Engineer: A methionine sits on a loop of our target, a response regulator from Desulfovibrionaceae, beside a largely hydrophobic strand and a helix bearing both acidic and nonpolar side chains. The binder is a nanobody.

The target sequence: MFLGIWLGACQVQHSVLILDDEERICETLEDYLVDMGHHVVSCGDGAAALEALRANNFTLAIVDLRLPGIDGNTFIKQASLLRPELRYIIHTGSLEYASGNVEQELVGGRIMAVLSKPVERMQDFSDILDLIGRAK

The starting nanobody: QVQLQESGGGLVQPGGSLRLSCAASGSISPFSIMGWYRQAPGKQREPVAISTFRFGPLYAEPVKGRFTISRDNAQNKVYLQMNSLKPEDTAVYYCWLNDVAVLGVSWGQGTQVTVSS

Backbone model:
Amino acid sequence: MFLGIWLGACQVQHSVLILDDEERICETLEDYLVDMGHHVVSCGDGAAALEALRANNFTLAIVDLRLPGIDGNTFIKQASLLRPELRYIIHTGSLEYASGNVEQELVGGRIMAVLSKPVERMQDFSDILDLIGRAK
Amino acid sequence: QVQLQESGGGLVQPGGSLRLSCAASGSISPFSIMGWYRQAPGKQREPVAISTFRFGPLYAEPVKGRFTISRDNAQNKVYLQMNSLKPEDTAVYYCWLNDVAVLGVSWGQGTQVTVSS
Repeated sequence: MFLGIWLGACQVQHSVLILDDEERICETLEDYLVDMGHHVVSCGDGAAALEALRANNFTLAIVDLRLPGIDGNTFIKQASLLRPELRYIIHTGSLEYASGNVEQELVGGRIMAVLSKPVERMQDFSDILDLIGRAK
Repeated sequence: QVQLQESGGGLVQPGGSLRLSCAASGSISPFSIMGWYRQAPGKQREPVAISTFRFGPLYAEPVKGRFTISRDNAQNKVYLQMNSLKPEDTAVYYCWLNDVAVLGVSWGQGTQVTVSS
């Protein structure tokens, strides 16, 4: 099987940034996505996530909205200026944060999904990523 | 290309109710985000209610407790039940879709809601 030529018929590989201050969530999600063939970087705070964006290219960010310091909505606003092509999956337990701030980003079409913590099926992440990767 | 068609708008007295519906033609993924925006005369378009995959609905503050969004994934429809309507709810209501499989947002043509004595 030729690696570069045949990947278009199979899973698209993403470069994923995870922004979540809960280390256990980062570890679990990173382990899952790496097993699925993705490149993953995890950050525990928004400042570190912005530095990672400056140093690396990502196709997706999985973002918790309620964070100490720079919160997820502020991160998305700043990241969108820095990386206009970046797409987002919101992964949060904070419904109030999502309902109050998410509307600012949905009009631009960059927030591809909103998932509540905990996700009942990790396969929902891979299904969403596959759909995003096949969108042209 | 997905096309969106709203229905259910009209004229209603304050305190009344209306139910908006939006049908999407074409195939959309179950993970897509659908919802409602509104635009009052002389104002910018603003979000009203958003239906997400397996996460609870999201509502703008002025409509919380009065409006309820629901979604029928089998029929690719989204509904907005609007109760206890107020004159400030007068606007054109737009259905919208962000399909995870397609880059970009789709908008309906809008349906007029007028709340007046």

How do they meet?

Analyst: Every structure and outcome here is computed, with no measurement behind it. Numbering runs sequentially along each chain, without an antibody scheme. The binder's CDR1 lays Phe31 against that helix, CDR2 covers target Leu95 and Val114, and CDR3 sets Val100 against the methionine, Met112.

Engineer: The first step changes the binder's isoleucine 33 to phenylalanine and leucine 58 to tryptophan. Does that weaken binding?

Analyst: Yes, it is predicted to. In CDR1, Ile33 touches target Ala113, while Phe33 spreads from Ile111 to Val114. In CDR2, however, Trp58 gives up leucine's contact with target Leu95, and Thr52 leaves target Val114. Those losses may outweigh the gain, so the starting design stays the baseline.

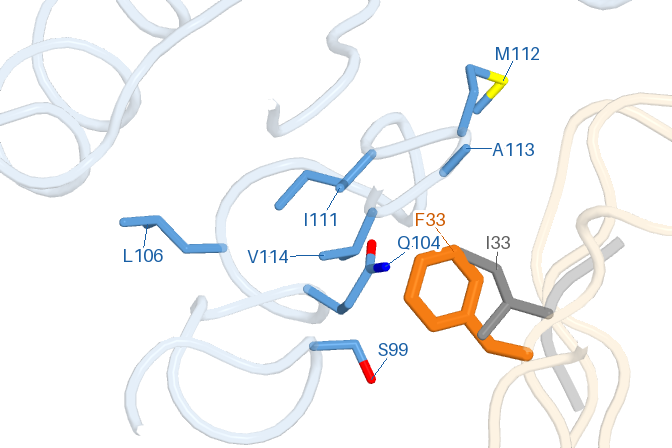
Isoleucine 33 to phenylalanine, with the old side chain gray, the new one orange, and target residues including Met112, Ala113 and Val114 blue. Each close-up shows one of several predicted models, with close polar atoms joined by dashes; the text follows the consensus of the predictions, so the two can differ.

Engineer: Does the nanobody bind better with leucine 103 to isoleucine?

Analyst: No, the prediction is about the same. This CDR3 leucine grazes target Arg87 and Ala135, whereas isoleucine settles against Ala135 and Lys136. Packing at the very end of the target chain seems to add little, and leucine stays.

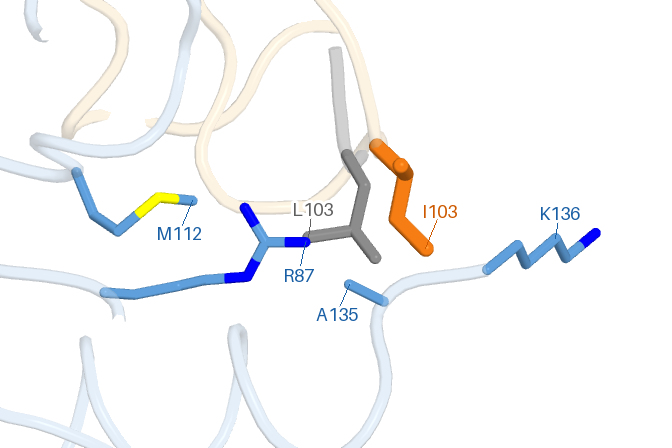
Leucine 103 to isoleucine, near target Arg87, Ala135 and Lys136.

Engineer: Is the variant with phenylalanine 55 to leucine and asparagine 98 to aspartate predicted to be the better binder?

Analyst: No, predicted far worse, with no reliable placement on the target. In the baseline, CDR2's Phe55 rests on target Leu95, Val114 and Ser116, and CDR3's Asn98 hydrogen-bonds to the backbone of target Ile111. Aspartate lacks asparagine's donor group and adds a charge, which could be costly, but this step cannot separate the substitutions.

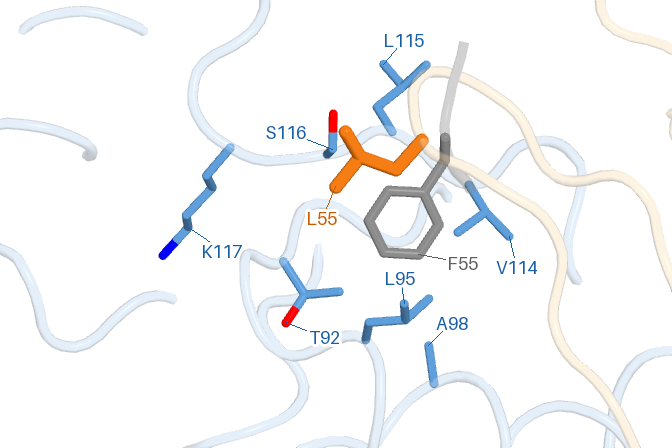
Phenylalanine 55 to leucine, overlaid on the earlier pose beside target Leu95, Val114 and Ser116.

Engineer: How would you sort phenylalanine 53 to tyrosine with phenylalanine 55 to leucine: stronger, weaker or no change?

Analyst: A stronger binder by prediction, and the pair enters the baseline. In CDR2, Phe53 only brushes target Val114, Leu115 and Asp124, while Tyr53 sits against Leu115. Leu55 keeps the contacts with target Leu95, Val114 and Ser116, so that patch apparently needs no aromatic ring. Either substitution could supply the gain, and aspartate now looks the likelier cause of the previous result.

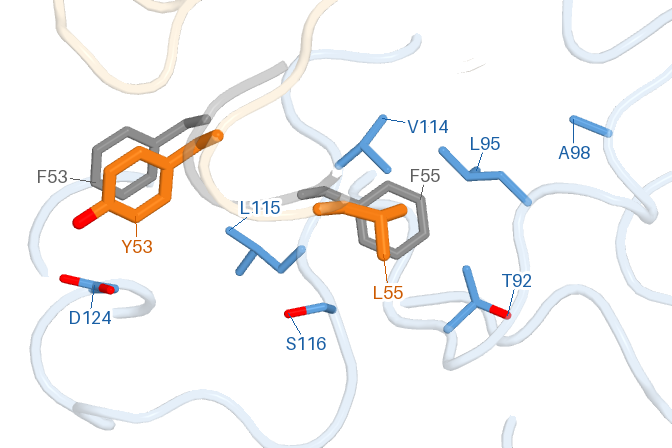
Phenylalanine 53 to tyrosine and phenylalanine 55 to leucine, with target Leu95, Val114, Leu115 and Ser116.

Engineer: With phenylalanine 31 to isoleucine and valine 100 to proline, is it a poorer binder than the baseline?

Analyst: Yes, a far poorer one as modelled. Phe31 lies along target Asp124, Asp127, Ile128 and Leu131, but Ile31 reaches only Leu131. Val100 touches target Met112, Leu131 and Ile132, while Pro100 here keeps only Met112. The whole nanobody shifts, plausibly because its hold on the helix loosens, though either substitution could start that.

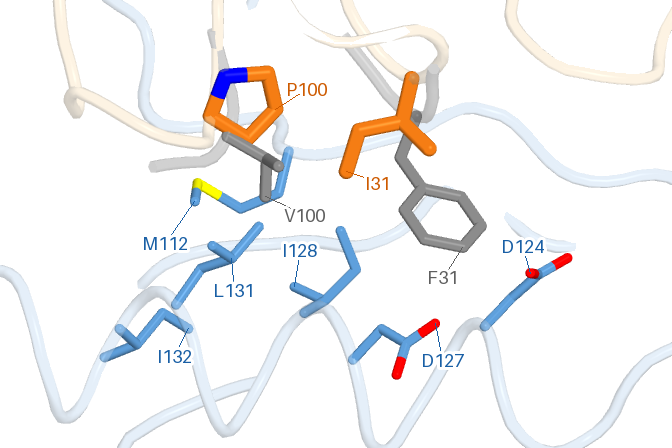
Phenylalanine 31 to isoleucine and valine 100 to proline, with target Met112, Ile128, Leu131 and Ile132.

Engineer: Does valine 100 to proline, together with valine 102 to leucine, weaken binding?

Analyst: No, it strengthens predicted binding, and both carry forward. With Phe31 present, Pro100 keeps valine's contacts with target Met112, Leu131 and Ile132 and adds Ile128. Position 102 stays at the fringe, near target Ala135. Binder Asn98 gains packing and a hydrogen bond at the backbone of target Gly109, and binder Leu58 reaches target Ala98. Proline may stiffen CDR3 in a shape that fits, but its share of the gain is not isolated.

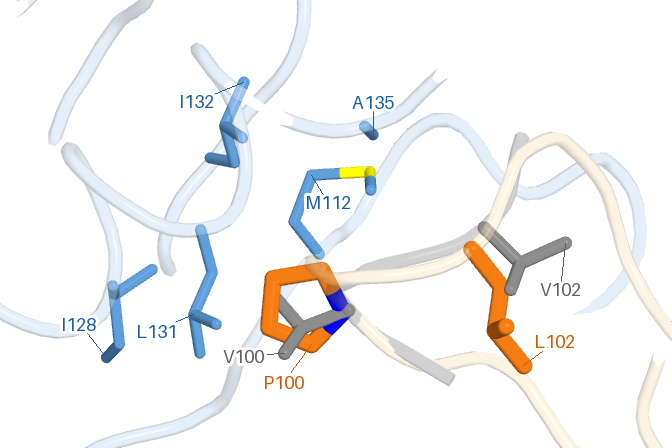
Valine 100 to proline and valine 102 to leucine, with target Met112, Ile128, Ile132 and Ala135.

Engineer: Does it bind better with phenylalanine 31 to leucine and glycine 56 to valine?

Analyst: No, it is computed to be far worse. Leu31 keeps part of the helix contact but loses target Asp124. In CDR2, Val56 hardly engages the target, much like glycine, and neighbouring Leu55 comes away from target Leu95, Val114 and Ser116. Binder Arg54 gains a salt bridge to target Asp124, apparently too little to repay the lost packing.

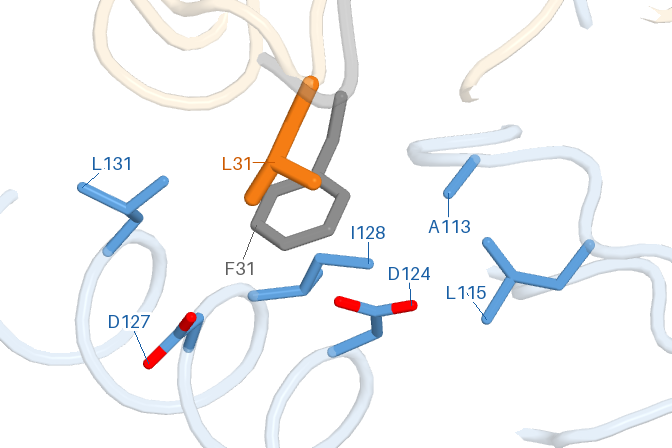
Phenylalanine 31 to leucine, beside target Asp124, Asp127, Ile128 and Leu131.

Engineer: Is leucine 55 to valine with aspartate 99 to isoleucine predicted to give the better binder?

Analyst: No, predicted much worse, and no dependable complex emerges. Leu55 spans target Thr92, Leu95, Val114 and Ser116, which the shorter valine may not manage. Asp99 only skims target Met112, but could help shape CDR3. Neither explanation is established.

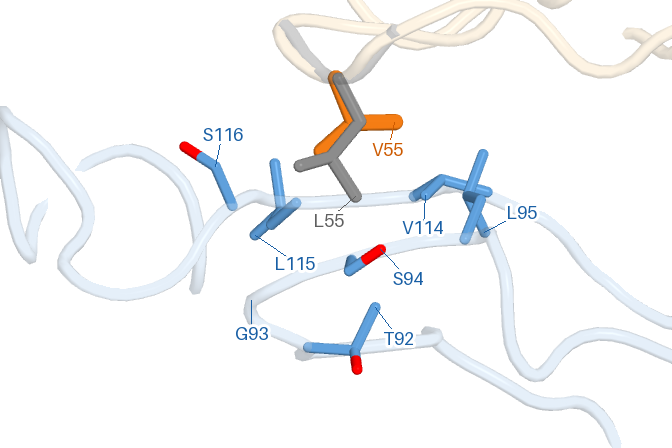
Leucine 55 to valine, overlaid on the earlier pose near target Thr92, Leu95, Val114 and Ser116.

Engineer: Sort phenylalanine 31 to leucine with threonine 52 to tryptophan: stronger, weaker or no change?

Analyst: A far weaker binder in the prediction, with its position left uncertain. CDR2's small Thr52 sits against target Val114, where tryptophan may not fit, and the variant also gives up the ring that lies on the target helix. Either could do the damage.

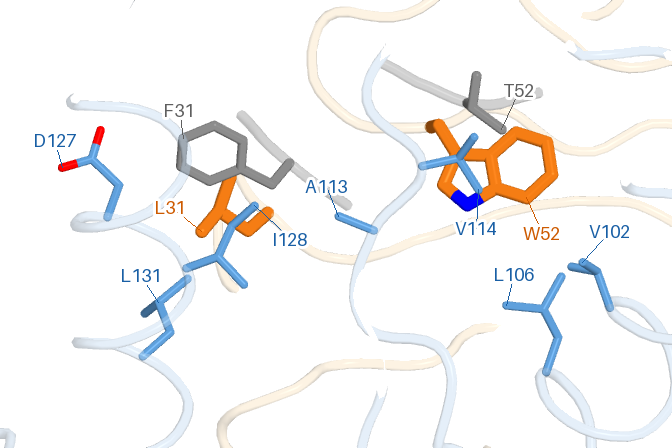
Phenylalanine 31 to leucine and threonine 52 to tryptophan, with target Leu106, Val114, Ile128 and Leu131.

Engineer: Do leucine 58 to tryptophan and proline 100 to isoleucine make a poorer binder than the baseline?

Analyst: Yes, it is expected to be poorer. Trp58 keeps target Leu95 and trades Ala98 for Glu103. Ile100 touches the same target residues as proline, yet binder Asn98 loses its hold on target Gly109, and binder Ala101 leaves target Leu131. That fits a role for proline in shaping the loop, although Trp58 also appears in an earlier losing variant.

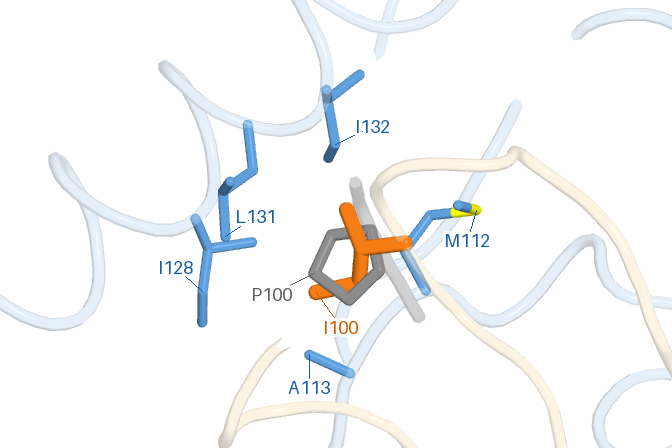
Proline 100 to isoleucine, among target Met112, Ile128, Leu131 and Ile132.

Engineer: Does leucine 55 to isoleucine with leucine 102 to glutamate weaken binding?

Analyst: Yes, modelled binding weakens. Ile55 retains target Leu95, Val114 and Ser116 but misses Thr92. Glu102 stays as peripheral as leucine, while binder Pro100 loses target Ile128 and Ile132. The cause could be the different branching at 55, or a new charge near a nonpolar patch.

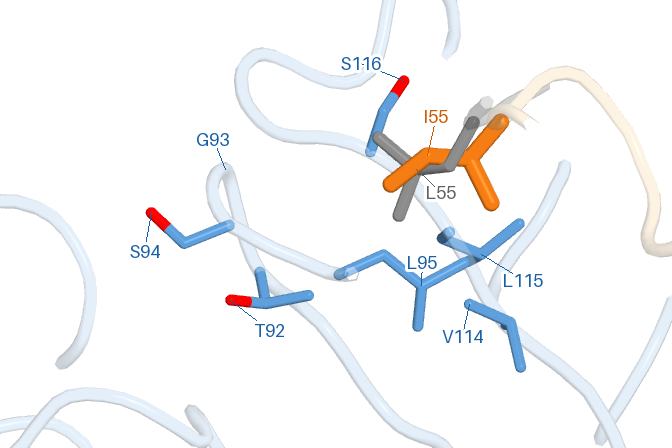
Leucine 55 to isoleucine, beside target Thr92, Leu95, Val114 and Ser116.

Engineer: Does it bind better with proline 100 to tyrosine alone?

Analyst: No, far worse by prediction, with no convincing way to sit on the target. Proline nestles among target Met112, Ile128, Leu131 and Ile132. Valine and isoleucine can also occupy that spot, so tyrosine's large ring and hydroxyl are probably more than it can hold.

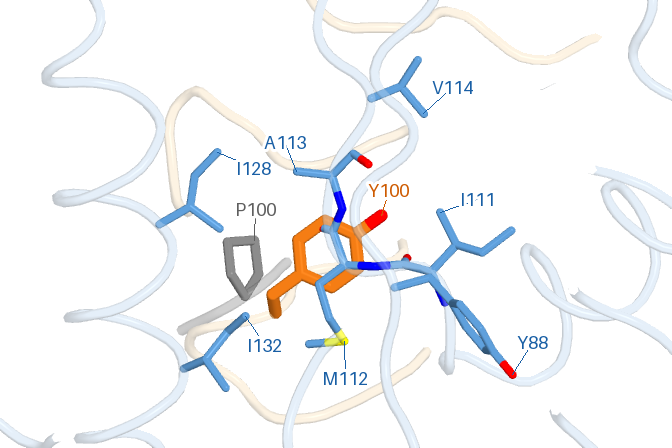
Proline 100 to tyrosine, overlaid on the earlier pose among target Met112, Ile128 and Ile132.

Engineer: Is the variant with arginine 54 to tryptophan and alanine 101 to asparagine predicted to be better?

Analyst: No, predicted far worse, and its bound arrangement is unresolved. In this baseline, CDR2's Arg54 forms a salt bridge with target Glu120, and CDR3's Ala101 touches target Leu131. Tryptophan cannot make that charge pair, and asparagine brings a polar group to a nonpolar contact, so both are plausible causes.

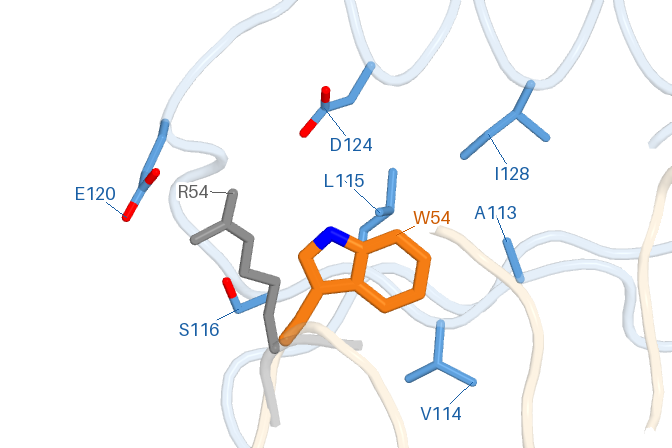
Arginine 54 to tryptophan, overlaid on the earlier pose near target Leu115, Glu120 and Asp124.

Engineer: Where does leucine 102 to methionine with leucine 103 to isoleucine fall: stronger, weaker or no change?

Analyst: No change in predicted binding, so neither is kept. Met102 grazes target Met112 and Ala135 as leucine does, and Ile103 preserves the packing against target Ala135 and Lys136. Binder Leu58 loses target Ala98 without evident cost. This stretch of CDR3 seems tolerant of similar hydrophobic side chains.

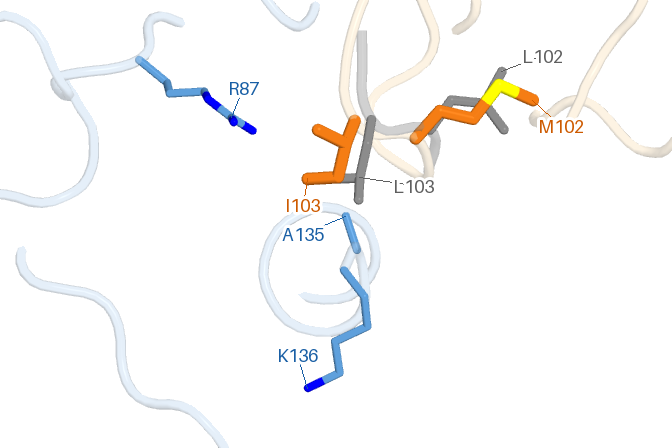
Leucine 102 to methionine and leucine 103 to isoleucine, near target Arg87, Ala135 and Lys136.

Engineer: Is glycine 56 to valine with leucine 103 to isoleucine poorer than the baseline?

Analyst: No, it is computed to be an equivalent binder, and the baseline stands. Val56, like glycine, just brushes target Leu95, Ile103 keeps leucine's partners, and the contact with target Ala98 again drops out. Valine's tolerance here suggests it is not sufficient to explain the earlier loss alongside Leu31.

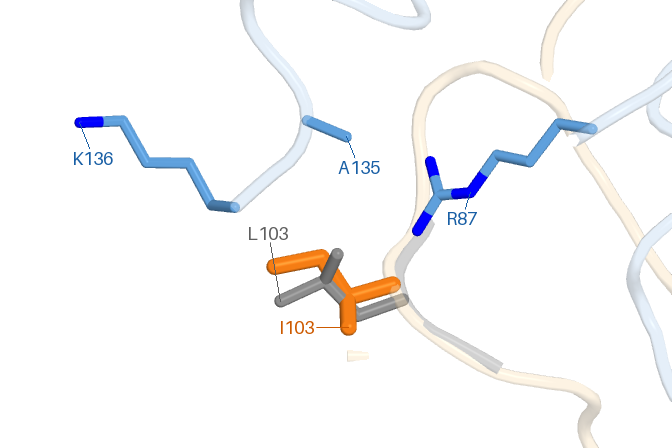
Leucine 103 to isoleucine, beside target Arg87, Ala135 and Lys136.

Engineer: Does phenylalanine 31 to leucine, by itself, weaken binding?

Analyst: Yes, predicted binding falls sharply, and the nanobody has no trustworthy placement. This isolates position 31. The broad, flat ring lies across target Asp124, Asp127, Ile128 and Leu131, and smaller aliphatic side chains presumably cannot cover that surface. Every variant with leucine or isoleucine here fares far worse.

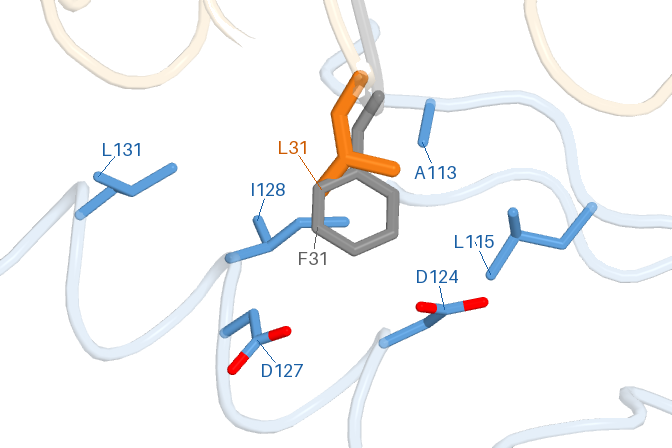
Phenylalanine 31 to leucine, with target Leu115, Asp124, Asp127, Ile128 and Leu131.

Engineer: Does it bind better with proline 30 to lysine?

Analyst: Yes, it is predicted to bind better, and lysine is kept. CDR1's Pro30 makes no consistent contact, whereas Lys30 forms a salt bridge with target Asp124. Binder Tyr53 also regains its packing against target Leu115. The lysine comes close to the like charge of target Arg121, but the gains appear to outweigh any repulsion.

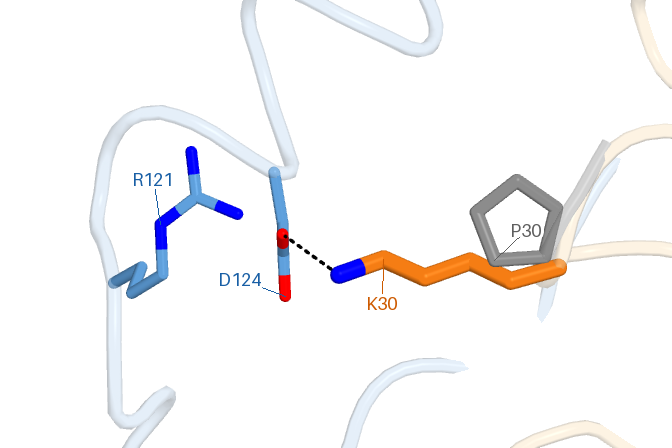
Proline 30 to lysine, near target Arg121 and Asp124.

Engineer: Which design comes out best overall?

Analyst: The one combining proline 30 to lysine, phenylalanine 53 to tyrosine, phenylalanine 55 to leucine, valine 100 to proline and valine 102 to leucine. It is predicted to bind far better than the start, with a confidently modelled interface.

Its sequence: QVQLQESGGGLVQPGGSLRLSCAASGSISKFSIMGWYRQAPGKQREPVAISTYRLGPLYAEPVKGRFTISRDNAQNKVYLQMNSLKPEDTAVYYCWLNDPALLGVSWGQGTQVTVSS

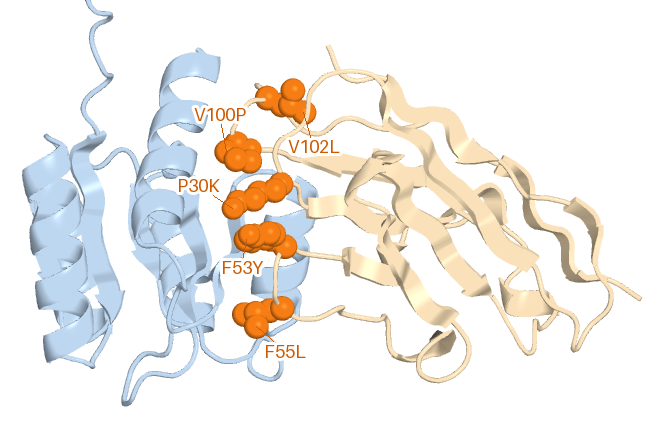
The whole final complex, with the target pale blue, the binder pale orange, and side chains that differ from the start as orange spheres.

Engineer: So what does this target want from a binder?

Analyst: The predictions favor closely fitted hydrophobic packing: an aromatic Phe31 on the target helix, a compact Pro100 between that helix and target Met112, and Leu55 across target Leu95 and Val114, with Tyr53 on target Leu115. They favor positive side chains at binder positions 30 and 54, facing target Asp124 and Glu120, and an Asn98 amide bonding to the target backbone at Gly109 and Ile111. Binder Tyr37, Trp96 and Trp107 cover target Val107, though no step tests them, while binder positions 102 and 103 accept similar hydrophobic residues.

They argue most directly against leucine at binder position 31 and tyrosine at 100. On paired substitutions alone, they also discourage tryptophan at 52, 54 or 58, beta-branching at 55, and aspartate at 98.